Researcher: The target is interleukin-1, a mammalian immune signalling protein, though this sequence may cover just one domain: MQRGKDPHERAKNAKGYILCPYPYICILTFSTGLSVIRPIVGNIQDNNHLVWVLQGQTLISVPGKHGKVPVTIALTPCKHPEALEKDRGNPVYLGLKEPQFCLLCTKVEDQPTLKLTEQNIMDLYNQAEPVKPFLFYHNQSGTTSTFESVAFPGWFIAVCSKGDCSLILTQELGQTYTTDFKFTVLA

The starting binder is a nanobody: EVQLVESGGGLVQAGGSLRLFCAASGFTFNNYFMAWLRQAPGKRREWVAYIVVNSGTEYADSVRDRFTISRDNAKNTVSLQMNSLKPEDTAIYFCAAHGFDSAVDYESANWYDHWGQGTQVTVSS

The two are predicted to dock like this:
């Protein structure tokens, strides 16, 4: 039997409080009664305990005790999943909480490539139609998540298993790259 | 009928500025990547800048920090502010568009669905 309590409730602060009453949706409510939808923020790591860090405009995977601050991931749902393929996962936009960058799937020399570009994630959320190059199908199995490019079906966000490499898109699900991540929601 | 119409080109001295405009019609502007490309005499068309939504911009290295792309979704226009112009910026500048419904390949001229006819920019010494 499932209890109806919101697992993401947080203590109020001087400017407002955050409730996440639905999957992927968080609402910031101010003492004035104003409410706004905000991105879910969280931490991400792989099964080898590698974390993501920002180096210039590139995300790289490194061991969790590396001397640089791991990025905090921002995530918002696509408001119009009906315009996308069913049964492939929940379509989401992915970015950084700070600075305001989003992950974009593009081609470089005819190769699907993951790029980090300056982009306010809420501007993507507020679009009337899905912005497919910024979308990923999020699938969760137990504690493990995968992120498949909507623009390049069959291509997944991946890191090299050994670390110290850039995040990529890959079709290979072997031992060289891992596509399985743990996304831990902070708010 | 889809149309992209560029304007604002002209002759300018090196170090000067120009602002290009592109007016779009015949498609749902808000659902398209907008870009500027340019073609100098005797050279291949090259990508200059793109803008995705309101703030998703990128620039070719040769124009970074000198050019600014922006769009007005209410007026269906995209613009390119060009500062600190150099003689090597002399080219025909084209407005181009591609929908949100496919993968991005912004450096490839073949990727864009729609093109304007171009506006000439000439930068003299």
């Amino acid at each position: 039997m499932q209890r109806g309590k919101d697992p993401h409730e947080r203590a109020k602060n001087a400017k407002g409080y955050i409730l996440c009453p639905y999957p992927y949706i968080c609402i910031l409510t101010f003492s004035t009664g104003l409410s706004v939808i905000r991105p879910i923020v969280g931490n991400i790591q792989d099964n080898n305990h590698l974390v993501w860090v920002l180096q210039g405009q590139t995300l790289i995977s490194v061991p969790g005790k590396h001397g640089k601050v791991p990025v905090t991931i921002a995530l918002t749902p696509c408001k119009h999943p009906e315009a996308l393929e069913k049964d492939r996962g929940n379509p989401v936009y992915l970015g950084l909480k700070e600075p305001q960058f989003c992950l974009l799937c593009t081609k470089v020399e005819d190769q699907p490539t993951l790029k980090l570009t300056e982009q306010n994630i809420m501007d993507l959320y507020n679009q009337a139609e899905p912005v497919k190059p910024f979308l990923f199908y999020h699938n969760q199995s137990g504690t493990t998540s995968t992120f498949e490019s909507v623009a390049f079906p069959g291509w997944f966000i991946a890191v090299c298993s050994k670390g110290d490499c850039s995040l990529i898109l890959t079709q290979e699900l072997g031992q060289t790259y891992t596509t399985d991540f743990k996304f831990t929601v902070l708010a | 009928e889809v149309q992209l119409v560029e304007s604002g080109g002209g002759l300018v001295q090196a170090g000067g500025s120009l602002r290009l405009f592109c007016a779009a019609s015949g498609f749902t502007f808000n659902n398209y990547f907008m870009a500027w490309l340019r073609q100098a005499p005797g050279k291949r068309r090259e990508w200059v800048a793109y803008i995705v939504v309101n703030s998703g911009t990128e620039y070719a290295d040769s124009v970074r920090d000198r050019f600014t792309i922006s769009r007005d979704n209410a007026k269906n226009t995209v613009s390119l502010q060009m500062n600190s112009l150099k003689p090597e910026d002399t080219a025909i500048y084209f407005c181009a568009a591609h929908g949100f419904d496919s993968a991005v390949d912004y450096e490839s001229a073949n990727w864009y669905d729609h093109w304007g006819q171009g506006t000439q920019v000439t930068v003299s010494s």

Where does it sit?

Modeller: It covers a patch of strands, loops and helices, where the target's nonpolar Val131, Pro133 and Phe134 lie among charged residues such as Lys107, Lys115 and Asp123. Numbering is sequential along each chain, with no antibody scheme. All structures and outcomes here are computed predictions, unverified by experiment.

Researcher: What does E58W do in the binder's CDR2?

Modeller: Glu58 lies against the target's Lys115 and forms a salt bridge with it. The replacement is predicted to impair binding severely, and the variant has no reliable pose. Tryptophan removes the complementary charge and adds a large ring, either of which could be responsible.

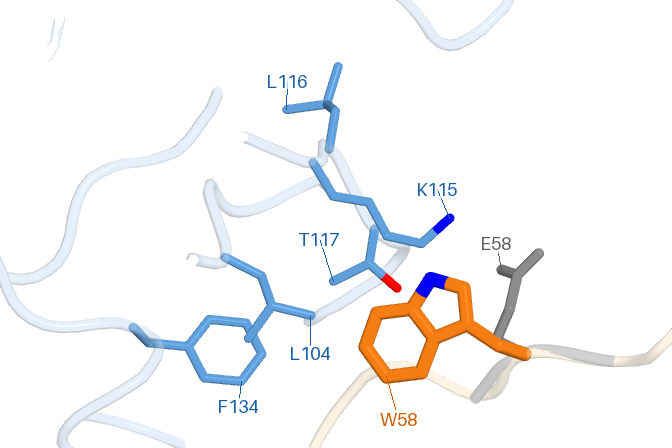
E58W is laid onto the starting pose, with the old side chain gray, the new one orange and target residues, including Lys115, Thr117 and Phe134, blue. Dashes in these pictures mark polar contacts in a single prediction; some don't hold up in repeat predictions, and the text doesn't count them.

Researcher: And Y106L, in CDR3?

Modeller: The binder's Tyr106 only grazes the target's Thr106 and Lys115. This variant is superior by the score and becomes the current lead. Leu106 just brushes Thr106, but the binder's Glu107 gains a salt bridge to Lys115, its Val53 a backbone hydrogen bond to Gln119, and its Ala103 contact with Pro133. The binder's Val104 loses its packing against Thr106 and Pro133 and its backbone bond to Lys107. Removing the ring may let the loop resettle so that Glu107 reaches Lys115.

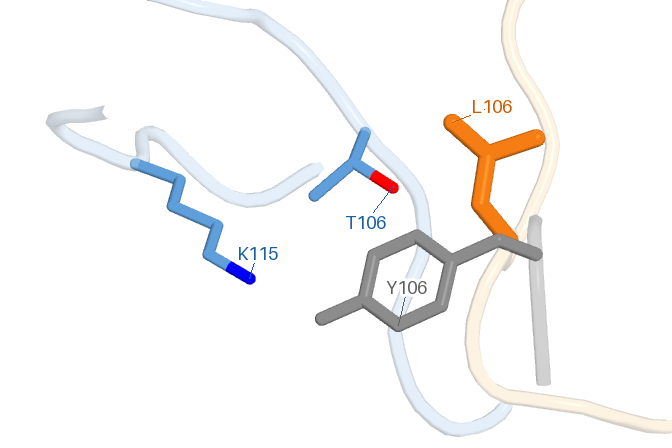
Y106L is shown with the target's Thr106 and Lys115.

Researcher: How does N31P+Y50R fare?

Modeller: In the current lead, Asn31 of CDR1 rests against the target's Glu129, and Tyr50 of CDR2 hydrogen-bonds to its Lys115. The variant is predicted to bind far more weakly and cannot be placed with confidence. Arginine might repel the lysine, and proline might distort CDR1, but their effects cannot be separated.

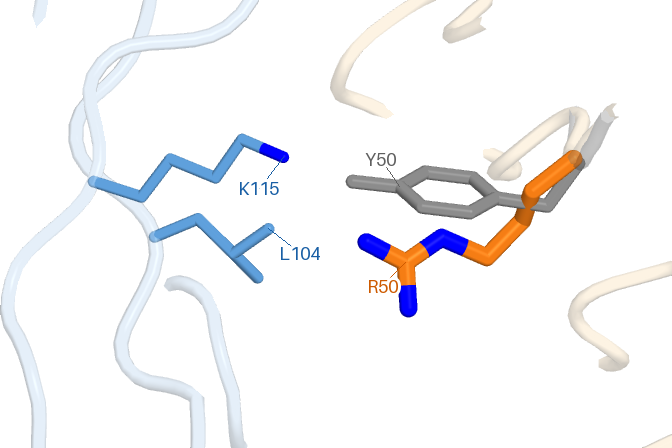
Y50R is overlaid on the lead's pose beside the target's Leu104 and Lys115.

Researcher: What about G56S?

Modeller: Gly56, in CDR2, lightly touches the target's Glu118 and Gln119. Serine is predicted to diminish binding sharply, leaving no dependable pose. Such faint contacts explain little, though the loop may need glycine's backbone freedom or lack room for a side chain.

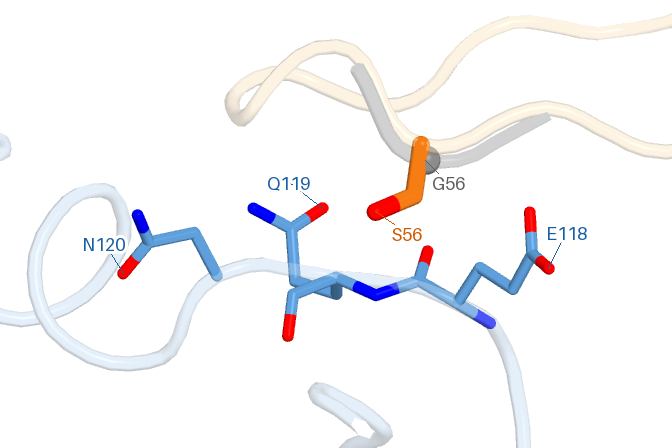
G56S is superimposed on the lead's pose near the target's Glu118, Gln119 and Asn120.

Researcher: What happens with F100Y?

Modeller: Phe100, in CDR3, sits against the target's Val131, and its backbone pairs with that of Lys132. The variant is far inferior by the score, and its placement is uncertain. Tyrosine adds only a hydroxyl, so I infer that this spot has no space or bonding partner for one.

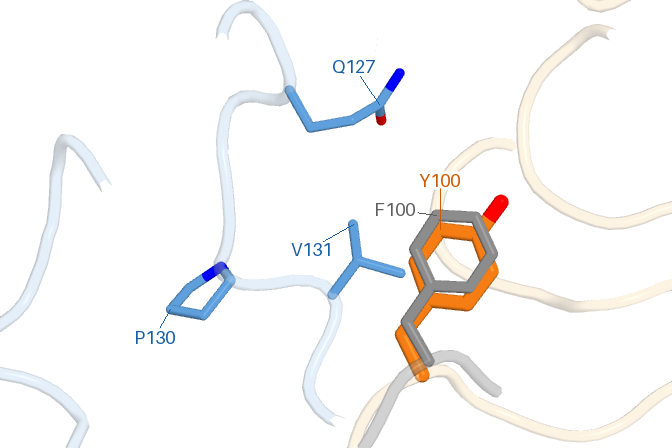
F100Y appears with the target's Gln127, Pro130 and Val131.

Researcher: And Y50S?

Modeller: This replaces the tyrosine that hydrogen-bonds to the target's Lys115. It is predicted to impair binding greatly. Ser50 makes no lasting target contact, and the binder also loses the Val53 bond to Gln119, Glu58's packing against Lys115 and Ala103's against Pro133. Its Thr57 gains a backbone bond to Thr117, and its Val104 returns to Pro133. Serine keeps a hydroxyl but is probably too short to reach the lysine.

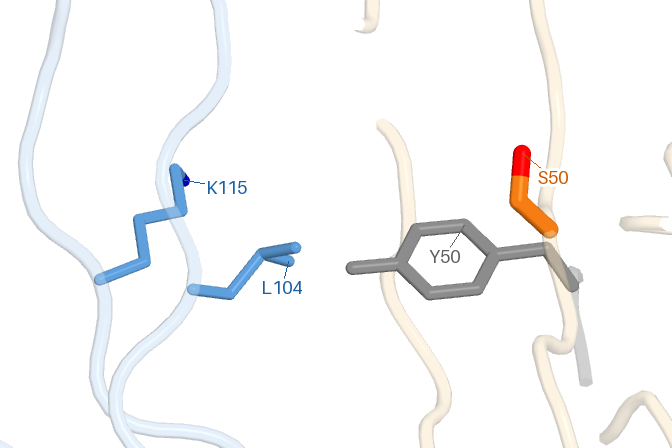
Y50S is shown beside the target's Leu104 and Lys115.

Researcher: What does D101E+D105T do?

Modeller: Both lie in CDR3, where Asp101 skims the target's Lys132 and Asp105 leans on its Lys107. Predicted binding is much weaker, with no trustworthy pose. Lengthening one acidic side chain or neutralizing the other could upset the fit to these lysines, but neither is isolated.

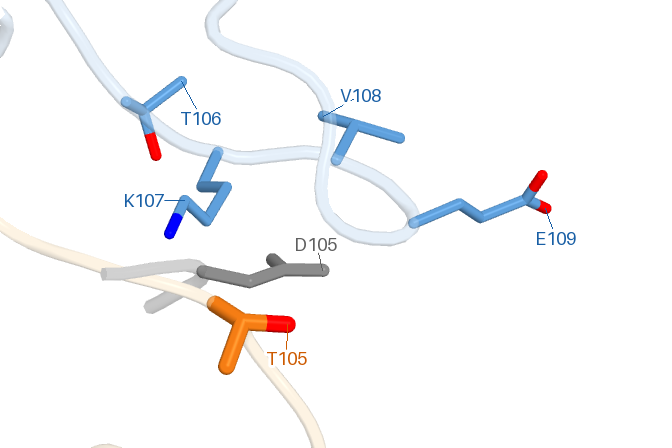
D105T is laid onto the lead's pose near the target's Thr106, Lys107 and Val108.

Researcher: How about F33M+E58K?

Modeller: Phe33 of CDR1 covers the target's Val131, Pro133 and Phe134, while Glu58 lies against its Lys115. The pair is predicted to diminish binding greatly, and no clear arrangement emerges. Methionine lacks the flat ring that seems to suit this nonpolar patch, and Lys58 would bring like charges together. Either could matter.

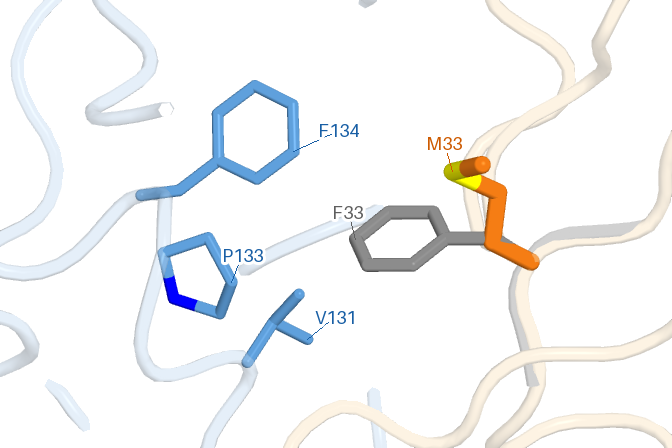
F33M is overlaid on the lead's pose with the target's Val131, Pro133 and Phe134.

Researcher: And Y50D+V53N?

Modeller: Tyr50 bonds to the target's Lys115. Val53, also in CDR2, nestles among the target's Asp123, Leu124, Gln127 and Val131, with its backbone bonded to Gln119. The variant is much inferior by the score and lacks a credible pose. Aspartate may be too short despite its complementary charge, or asparagine too polar for valine's niche.

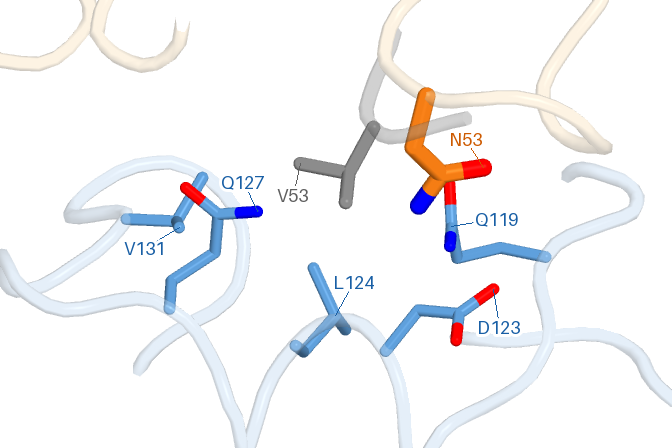
V53N is superimposed on the lead's pose among the target's Asp123, Leu124, Gln127 and Val131.

Researcher: What does Y50A give?

Modeller: It removes both the ring and the hydroxyl that meets the target's Lys115. The variant is predicted to bind far more weakly, with its position unresolved. Together with the serine result, this suggests that tyrosine's reach and bulk matter here.

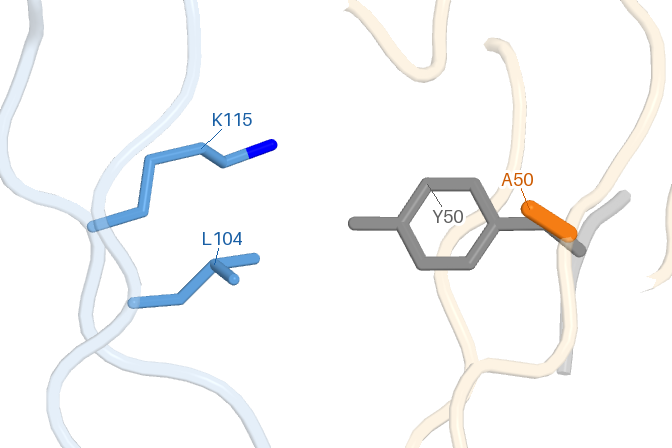
Y50A appears beside the target's Leu104 and Lys115.

Researcher: What about L106S?

Modeller: The binder's Leu106 makes only glancing contact with the target's Thr106. Serine is predicted to impair binding severely, and no reliable pose results. Target contacts do not explain this. Since leucine outranks both tyrosine and serine, a medium-sized nonpolar side chain may best support CDR3's shape.

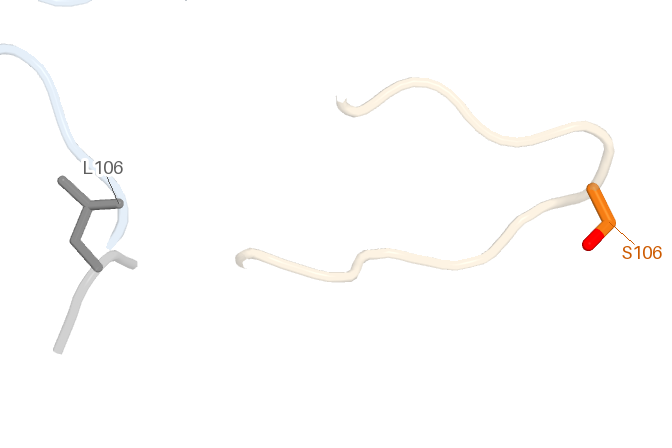
L106S is laid onto the lead's pose, with no target residue close enough to draw.

Researcher: How does E107D compare?

Modeller: Glu107, in CDR3, forms the salt bridge to the target's Lys115. The replacement is predicted to diminish binding sharply, leaving the placement in doubt. Aspartate keeps the charge but is one carbon shorter, so reach is the likely issue.

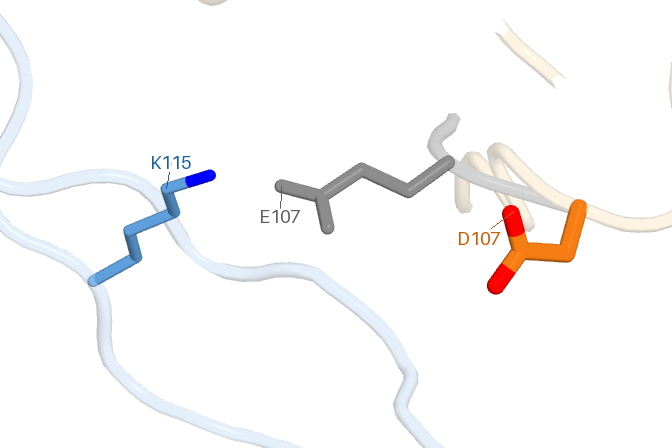
E107D is overlaid on the lead's pose beside the target's Lys115.

Researcher: And V53T+D105M?

Modeller: Val53 touches the target's Asp123, Leu124, Gln127 and Val131 and bonds to Gln119, while Asp105 rests on the target's Lys107. This variant is inferior by the score. Thr53 hydrogen-bonds to Gln119 but packs only against Asp123, and Met105 still meets Lys107. The binder's Ser55 gains a hydrogen bond to Gln119, and its Asp101 a backbone bond to Lys132. These additions may not repay the lost packing at position 53 or the lost charge at 105.

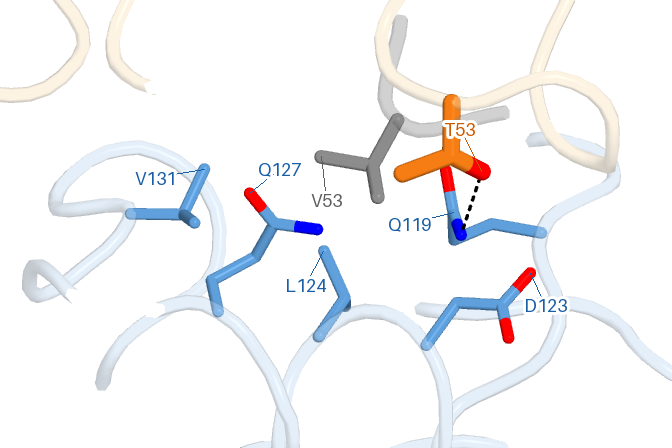
V53T is shown with the target's Gln119, Asp123, Leu124, Gln127 and Val131.

Researcher: What happens with V53I+G99S?

Modeller: Val53 occupies that same niche, while Gly99 in CDR3 has no consistent target contact. The pair is predicted to boost binding, and this variant becomes the current lead. Ile53 keeps Asp123, Leu124 and Gln127 but gives up Val131 and the Gln119 bond, and Ser99 makes no steady contact either. The binder's Asp101 now packs against the target's Lys132 and forms a salt bridge, while its Glu58 stops packing against Lys115. Isoleucine may fill the niche better, or serine may reposition CDR3, but neither can take sole credit.

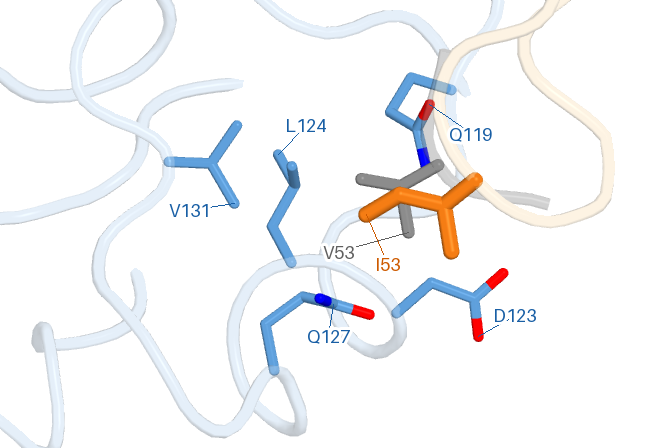
V53I is shown with the target's Gln119, Asp123, Leu124, Gln127 and Val131.

Researcher: What does W111D do?

Modeller: Trp111, in CDR3, has no persistent contact with the target. The variant is predicted to bind more tightly and becomes the current lead. Asp111 also stays off the target, although the binder's Val52 gains contact with Gln119. The contacts offer little explanation, and the effect may be indirect, through loop shape or charge.

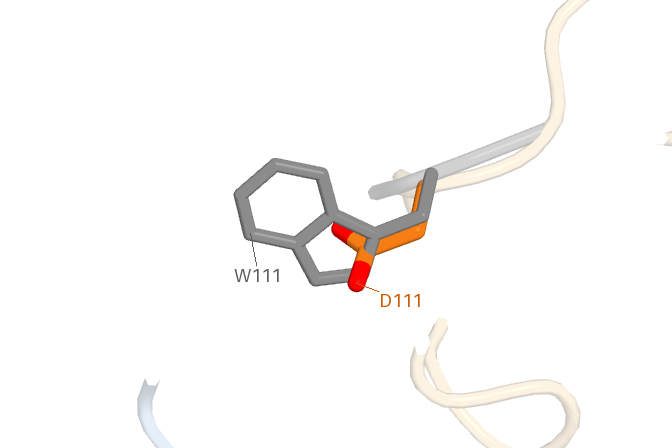
W111D is shown with no target residue near enough to draw.

Researcher: Which design is best overall?

Modeller: It carries V53I+G99S+Y106L+W111D, is far superior to the start by the score, and has a confidently predicted interface. Its sequence is: EVQLVESGGGLVQAGGSLRLFCAASGFTFNNYFMAWLRQAPGKRREWVAYIVINSGTEYADSVRDRFTISRDNAKNTVSLQMNSLKPEDTAIYFCAAHSFDSAVDLESANDYDHWGQGTQVTVSS

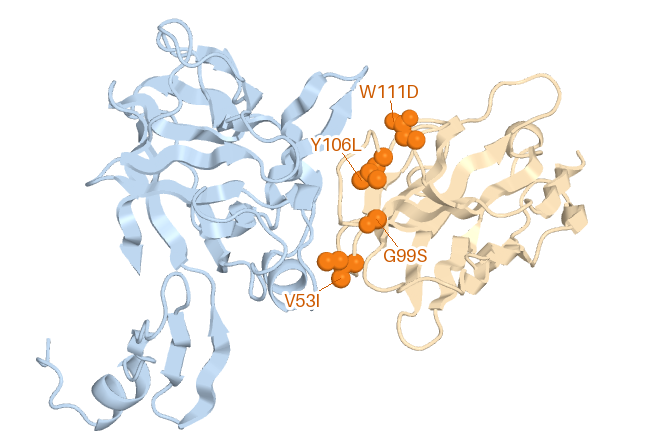
The final complex shows the target in pale blue and the binder in pale orange, with side chains that differ from the start as orange spheres.

Researcher: What does this target want from a binder?

Modeller: The predictions favor a nonpolar core with polar partners around it. The binder's aromatic Phe33 and Phe100 cover the target's Val131, Pro133 and Phe134, helped by Val52 and Ala103, while a branched nonpolar residue at binder position 53 meets the target's Asp123, Leu124 and Gln127. The target's lysines are matched by side chains of suitable length: Tyr50 and Glu107 for Lys115, Asp101 for Lys132, and Asp105 for Lys107. Hydrogen bonds from the binder's Ser55 and the backbones of Gly56, Phe100 and Val104 complete the interface, and leucine at 106 and aspartate at 111 seem to help indirectly.

On the binder, the predictions argue against shortening positions 50 or 107, putting tryptophan at 58, adding a hydroxyl to Phe100, or placing serine at 56 or 106. Even conservative replacements can be costly at this site.